The target is a PTS EIIA type-2 domain-containing protein from Alkalispirochaeta.

Target sequence: MMISSFLEVQAIELDFGKRRRQQIVERLVELAAGVDPLENQASLVREILQRDSEVSTAIGDGVAIPHKLTPLVSRPQAAFLQTRKGGHFSSPDGIPVRLFFLLLAPEGAVNEHLRTLSKLARILHDARFREALLDAEEPQEVLEMIRSREG

Starting minibinder sequence: GEEAEELLEEQQEAIDELMESLREVVRAAFRGGSDRAMERVRRFGRFLLRLARRYLEEEALREFAESLRDEVETEVRRARQ

Predicted complex (target, then binder):
């Protein structure tokens, strides 16, 4: 499944001004919920933060992909958040995390969720793509960049 | 039964996608000829292992971990030649 088929411009935020881990995860969940309403957002935020403190979702090069299977969604949902100052996330290479992709999927969609995560991480491995995301000025640009890479 | 066979097939498809993503990252890393290519490949591989540990059943995880190890070792040897 392509990320661009369920990531919406209203779930994309650029130059987010907060840097604390909880604030970033809260905003990501709020962005996703703006597309398809989510019940129990506070519980979901806590679960994501707890899991990230046990096993970091940062992949290096300034990127993190918080992700979860949850009964709170009936179809895949995504959000993207960019902060140029860097969020307070633990990272495997010590580079501040500035690019955040949240990926949520229904409990039964394990393998599709894995495939989507793998594809997302692959395109984010490209330094030019990451730099373009950091320089994006409008949410629609982000969506178009992702579409071109999924191609 | 039939349910078990379907789950195994689905996990094999997920393994195939994880491996294809790894191969793409490996090709890109060594296309540049960088001193950091191996470090980046290993980091990406560790991320894929974290996903696999979280979401794959034990047998599928073992198969993926072995495939990933073999692929990384093969590409590292190739790059050193």
């Amino acid at each position: 499944m392509m990320i661009s088929s369920f990531l919406e411009v209203q779930a994309i935020e650029l130059d987010f001004g907060k840097r604390r881990r909880q604030q970033i995860v809260e905003r990501l969940v709020e962005l996703a919920a703006g597309v398809d309403p989510l019940e129990n957002q506070a519980s979901l935020v806590r679960e994501i933060l707890q899991r990230d403190s046990e096993v970091s979702t940062a992949i290096g090069d300034g990127v993190a992909i918080p992700h979860k299977l949850t009964p709170l969604v009936s179809r895949p949902q995504a959000a993207f958040l960019q902060t140029r100052k860097g969020g307070h996330f633990s990272s495997p290479d010590g580079i501040p995390v500035r690019l955040f992709f949240l990926l949520l999927a229904p409990e039964g969609a394990v393998n599709e969720h894995l495939r989507t995560l793998s594809k997302l991480a692959r395109i984010l491995h490209d330094a030019r793509f990451r730099e373009a995301l950091l320089d994006a000025e409008e949410p629609q640009e982000v969506l178009e960049m992702i579409r071109s890479r999924e191609g | 039964g039939e349910e078990a066979e379907e789950l195994l097939e689905e996990q094999q498809e997920a393994i195939d996608e994880l491996m294809e993503s790894l191969r793409e990252v490996v090709r890109a890393a060594f296309r540049g000829g960088s001193d950091r290519a191996m470090e980046r490949v290993r980091r990406f591989g560790r991320f894929l292992l974290r996903l696999a540990r979280r979401y794959l059943e034990e047998e599928a995880l073992r198969e993926f971990a072995e495939s990933l190890r073999d692929e990384v070792e093969t590409e590292v040897r190739r790059a050193r030649q």

All structures and binding effects described here are computed predictions rather than measurements.

## Position 54

What happens when the binder's Arg54 is mutated to Glu? The mutation is predicted to be neutral, and the parent sequence stays. Arg54, on the second helix, lies near the target's positively charged Arg51 and Lys68 and hydrogen bonds to the backbone of His67. Glu gives up that bond but forms a salt bridge with Arg51, so gain and loss may cancel.

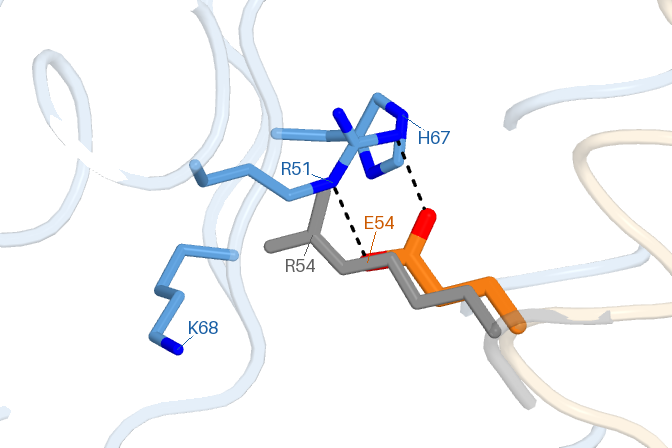
Arg54 to Glu near the target's Arg51, His67 and Lys68, with the old side chain gray, the new one orange and target residues blue. Dashes in these pictures mark polar contacts in a single prediction; the description keeps to bonds found in a majority of the models.

## Positions 11 and 26

How does the binder respond to Gln11 to Glu with Val26 to Ser? Predicted binding is essentially unchanged. Both sit on the first helix, where residue 11 only grazes the target's Asn111 in either form and residue 26 has no lasting contact. The binder's Arg54 loses its hold on the target's His67, at no apparent cost.

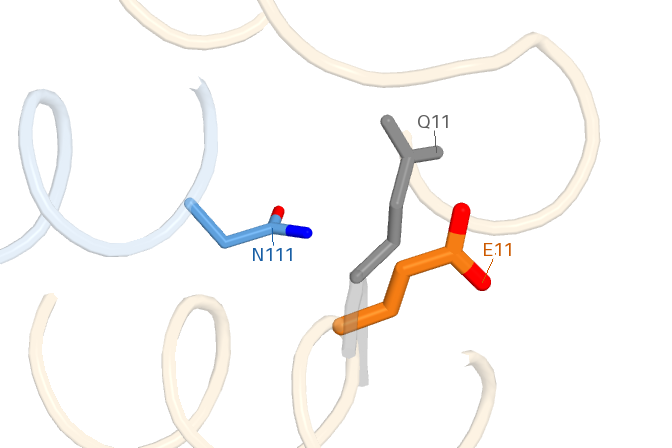
Gln11 to Glu beside the target's Asn111.

## Position 25

What does Val25 to Ala do in the binder's first helix? This variant is predicted to bind worse. Ala still touches the target's His125, but with two fewer carbons it probably covers the ring less well. Contacts also shift around the target's Asn111, Ser118 and His67, so the cost may not be entirely local.

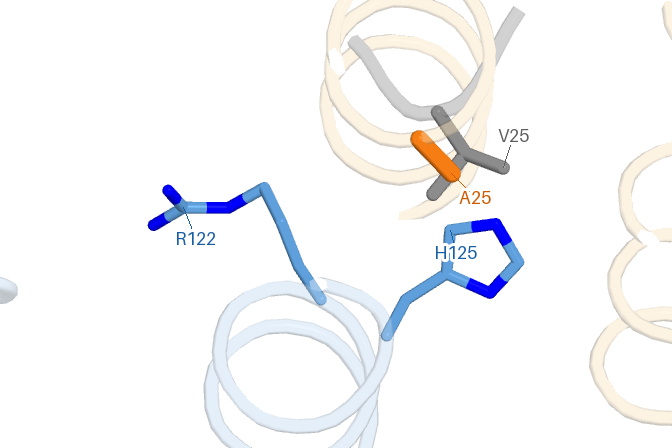
Val25 to Ala near the target's Arg122 and His125.

## Positions 20 and 29

What comes of Glu20 to Arg together with Ala29 to Ile? Predicted affinity rises, and this variant becomes the parent sequence. Residue 20 makes no persistent target contact before or after, whereas Ile29 reaches the target's His125, which Ala did not. Along the same helix, the binder's Glu10 and Gln11 gain hydrogen bonds to the target's Asn111, and Glu17 gains one to Ser118. Extra nonpolar cover for His125 is a plausible explanation, though neither mutation is tested alone.

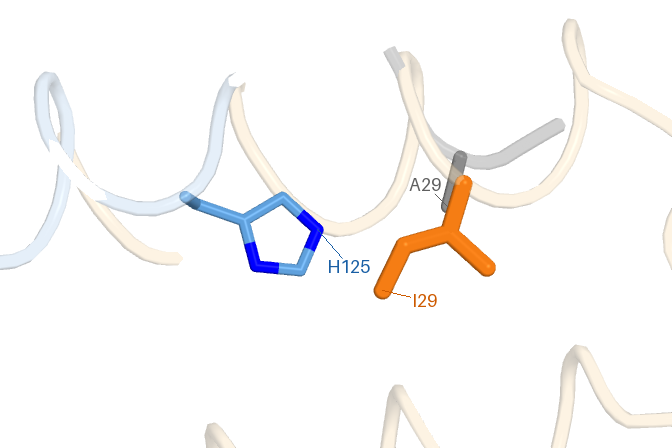
Ala29 to Ile beside the target's His125.

## Positions 40 and 50

What if the second helix carries Arg40 to His and Arg50 to Glu? The pair is predicted to be neutral and is not kept. His40 loses the hydrogen bond to the target's His125 but also ends a like-charge encounter with Arg130. Glu50 still rests against the target's Val55, without the bonds to the backbone of Ser56 and Ala58. These polar contacts appear dispensable, or are offset by a new salt bridge from the binder's Arg54 to the target's Glu54.

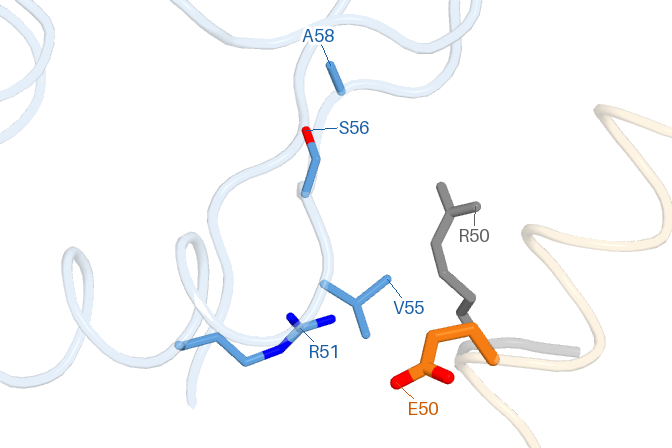
Arg50 to Glu near the target's Arg51, Val55, Ser56 and Ala58.

## Positions 14 and 44

How do Ala14 to Leu and Phe44 to Tyr affect the complex? They are predicted to destabilize it greatly. Leu14 meets the same target residues as Ala, Asn111 and Leu114. Tyr44 keeps the contact with the target's Ala121, adds His125 and hydrogen bonds to the backbone of Ser118. However, the binder's Glu10, Gln11 and Glu17 all lose hydrogen bonds, suggesting that added bulk at one or both sites unseats the first helix.

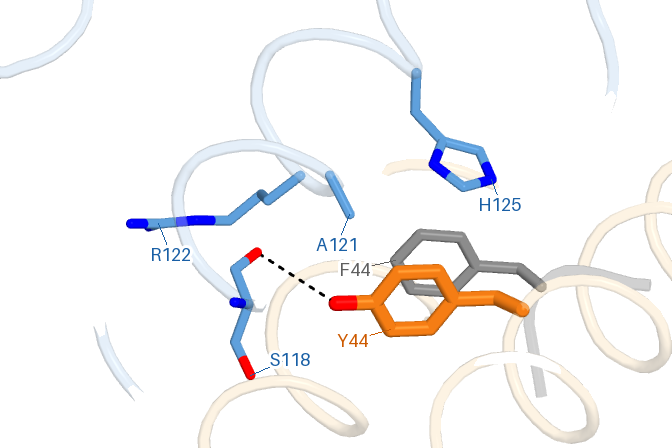
Phe44 to Tyr among the target's Ser118, Ala121, Arg122 and His125.

## Position 21

What is the effect of Ser21 to Thr in the binder? Predicted affinity holds steady, and Ser is retained. Thr preserves the hydroxyl and the hydrogen bonds to the target's Ser118, and still leans on Arg122, though without bonding to it. The site seems to have room for an extra methyl group.

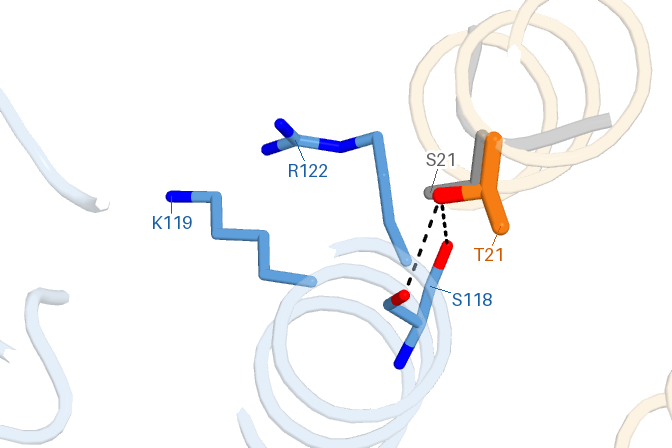
Ser21 to Thr near the target's Ser118, Lys119 and Arg122.

## Positions 44 and 55

Where do Phe44 to Trp and Tyr55 to Ser lead? Predicted binding is much weaker, and the binder shifts on the target. Tyr55 hydrogen bonds to the target's His67 and His113 and nestles among Leu69, Val110, Leu114 and Leu117, while Ser only brushes Val110 and Leu114. Trp44 reaches more of the target than Phe, including Ile59, Val63 and Leu124. Emptying the tyrosine's pocket is a likely cause, but the larger Trp could also displace the binder.

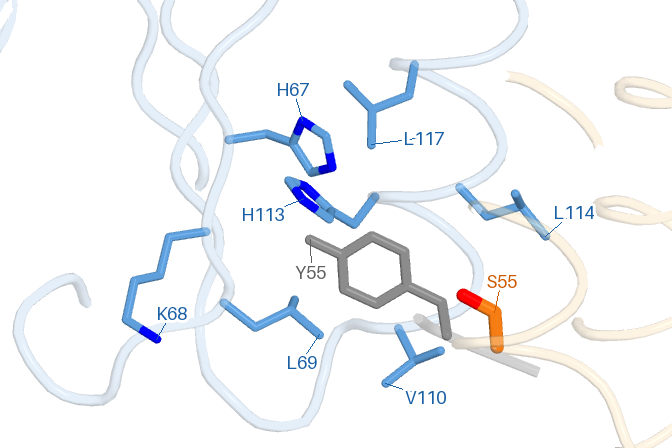
Tyr55 to Ser with the target's His67, Leu69, Val110, His113, Leu114 and Leu117.

## Positions 50 and 51

How does a variant with Arg50 to Gly and Leu51 to Phe fare? It is predicted to bind far worse. Gly50 loses contact with the target's Val55, Ser56 and Ala58, while Phe51 touches His67, Leu114 and Leu117 just as Leu does. Since the earlier Glu50 variant tolerates losing the hydrogen bonds, likelier causes are the missing Val55 contact, glycine's poor helix propensity or crowding by Phe.

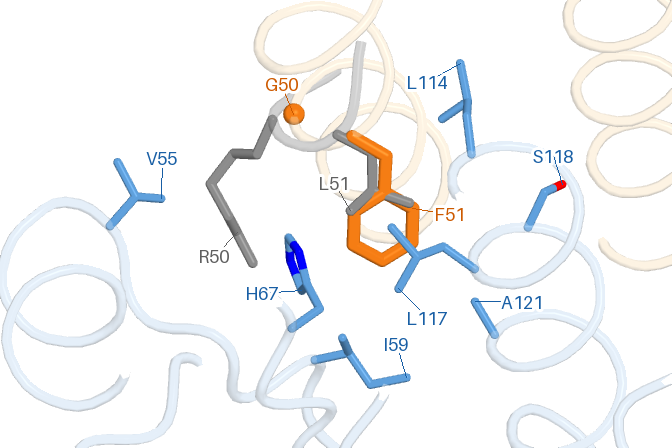
Leu51 to Phe and Arg50 to Gly near the target's Val55, Ile59, His67, Leu114 and Leu117.

## Position 62

What follows from Arg62 to Glu on the binder's third helix? No real change in binding is predicted, and the parent sequence stands. Neither side chain engages the target, which probably explains why the charge reversal matters so little.

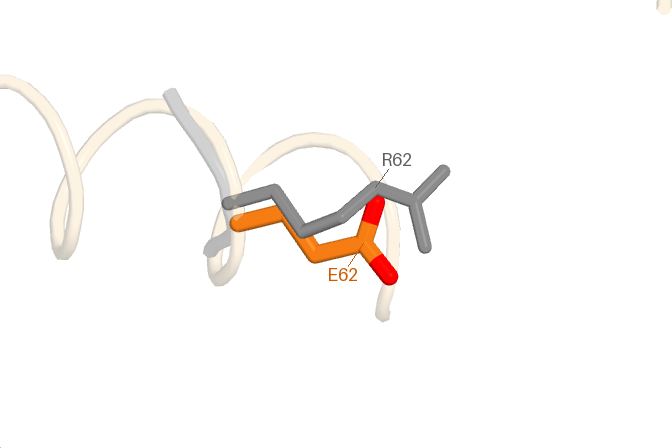
Arg62 to Glu, with no target residue close enough to be drawn.

## Positions 18 and 25

What about Leu18 to Val combined with Val25 to Leu? The combination is predicted to be strongly deleterious, and no reliable binding arrangement emerges. In the parent sequence, Leu18 lies against the target's Leu114 and Ser118, and Val25 against Arg122 and His125. Shortening one and lengthening the other may spoil the first helix's fit, but there are no trustworthy new contacts to check this against.

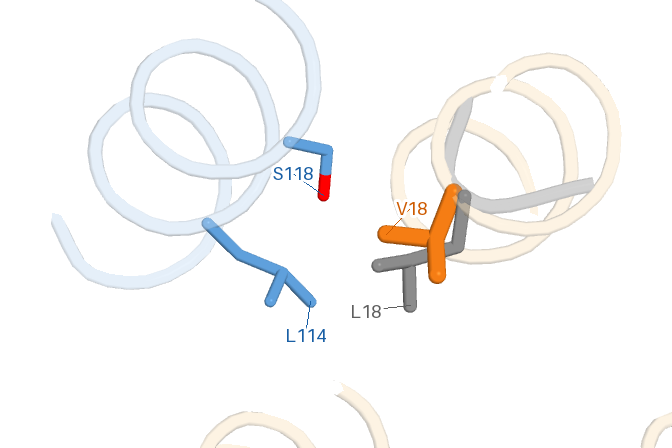
Leu18 to Val near the target's Leu114 and Ser118.

## Position 13

How does Glu13 to Pro play out in the first helix? The variant is predicted to bind better and becomes the new parent sequence. Pro stays against the target's Arg115 but cannot keep Glu's salt bridge. Elsewhere, the binder's Arg20 now touches the target's Arg122, and its Arg54 pairs with the target's Glu54. Proline usually disrupts helices and might subtly reposition this one, but the contacts do not clearly explain the gain.

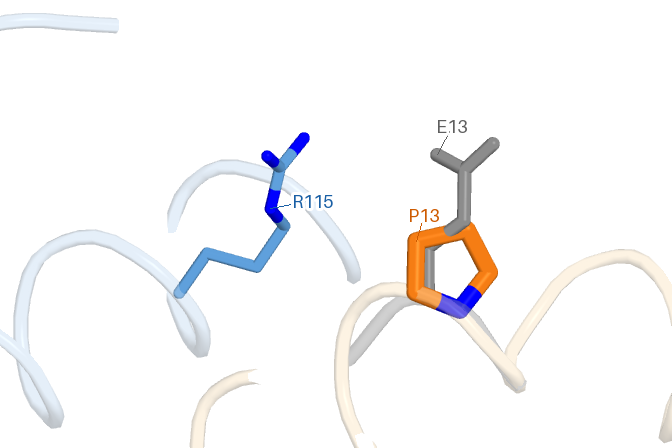
Glu13 to Pro beside the target's Arg115.

## Positions 11 and 25

What results from Gln11 to Phe alongside Val25 to Ile? Predicted affinity falls sharply. Phe11 trades a hydrogen bond to the target's Asn111 for nonpolar contact with Val110. Ile25 keeps the same target neighbors as Val, Arg122 and His125, but the binder's Arg20 slips off Arg122. The lost bond or the extra bulk at either site could be responsible.

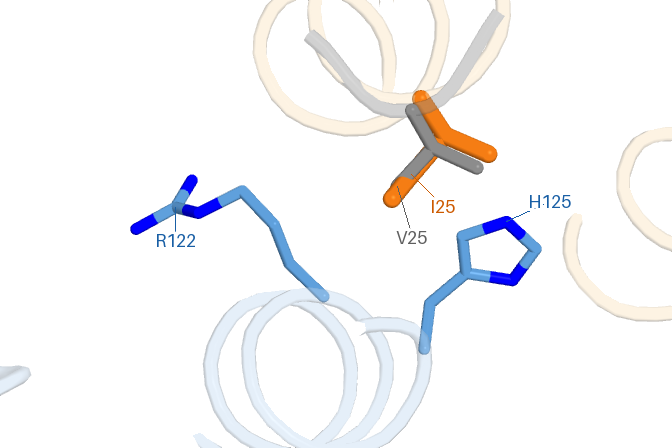
Val25 to Ile near the target's Arg122 and His125.

## Positions 17 and 54

What happens with Glu17 to Arg and Arg54 to Met? Together they are predicted to destabilize the complex severely. Glu17 lies among the target's Arg115, Lys119 and Arg122, forming a salt bridge with the last. Arg loses that bridge and puts a positive charge beside Arg115, while the binder's Leu18 loses its target contacts. Met54 touches the target's Arg51, Val55 and His67 but cannot pair with Glu54. Because position 54 has already tolerated Glu, repulsion at 17 is the likelier, though unproven, cause.

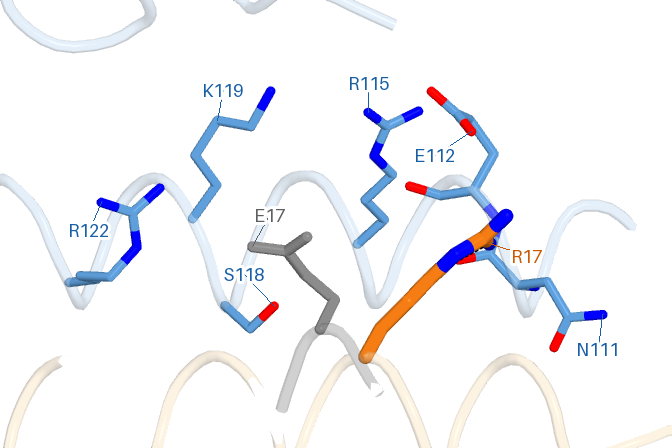
Glu17 to Arg near the target's Arg115, Ser118, Lys119 and Arg122.

## Position 54 again

What does Arg54 to Glu do in the current parent sequence? It is again predicted to be neutral, so Arg remains. The binder exchanges a salt bridge with the target's Glu54 for one with Arg51. This patch offers both charges, which may be why either side chain serves.

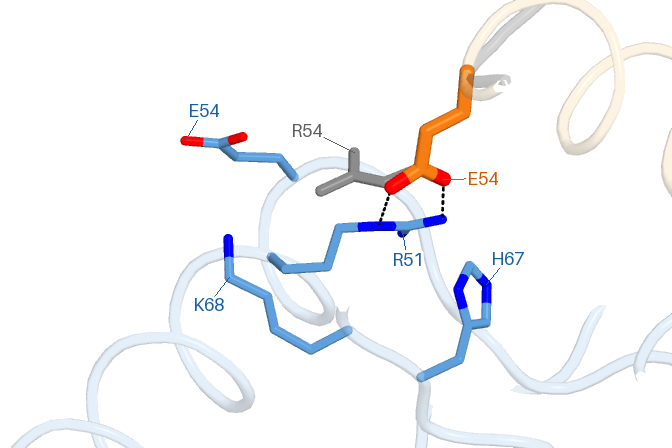
Arg54 to Glu near the target's Arg51, Glu54, His67 and Lys68.

## Positions 25 and 51

How does the binder fare with Val25 to Leu and Leu51 to Thr? Predicted binding is far weaker. Leu25 still touches the target's Arg122 and His125, but Thr51 keeps only Leu114 and loses Leu117. The binder's Gln11 and Glu17 also lose hydrogen bonds. A small polar residue probably suits this hydrophobic patch poorly, although Leu25, shared with another much weaker variant, may contribute.

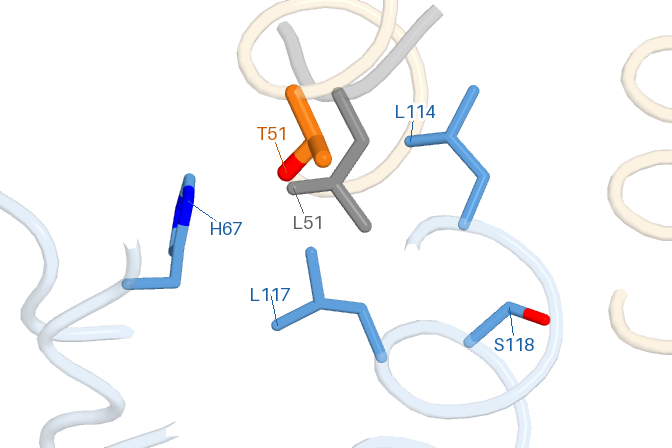
Leu51 to Thr near the target's His67, Leu114, Leu117 and Ser118.

## What the predictions favor

The best design carries Glu13 to Pro, Glu20 to Arg and Ala29 to Ile, and is predicted to bind far better than the starting binder, with a confidently modelled interface.

Final sequence: GEEAEELLEEQQPAIDELMRSLREVVRAIFRGGSDRAMERVRRFGRFLLRLARRYLEEEALREFAESLRDEVETEVRRARQ

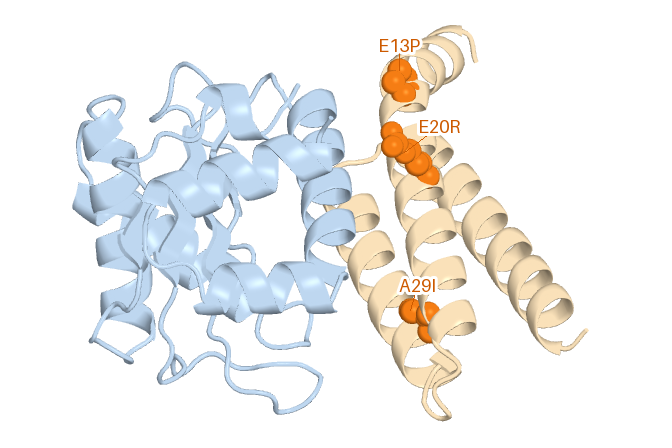
The final complex, with the target pale blue, the binder pale orange and side chains that differ from the start as orange spheres.

The predictions favor two binder helices fitted closely against the target's stretch from Val110 to His125. On the first, they favor small Ala14 and nonpolar Leu18 at the target's Leu114, polar Gln11 at Asn111, Pro13 at Arg115, acidic Glu17 among the basic residues, Ser or Thr at 21 for Ser118, and Val25 and Ile29 over His125. On the second, they favor Phe44 and Phe47 at the target's Ala121, Leu51 at Leu114 and Leu117, and Tyr55 bonding to His67 and His113. Binder positions 54 and 62 accept either charge.

Shrinking Val25 is disfavored. So, with less certainty because the mutations come in pairs, are positive charge at 17, glycine at 50, more bulk at 11, 14, 25, 44 or 51, and smaller side chains at 18, 51 or 55.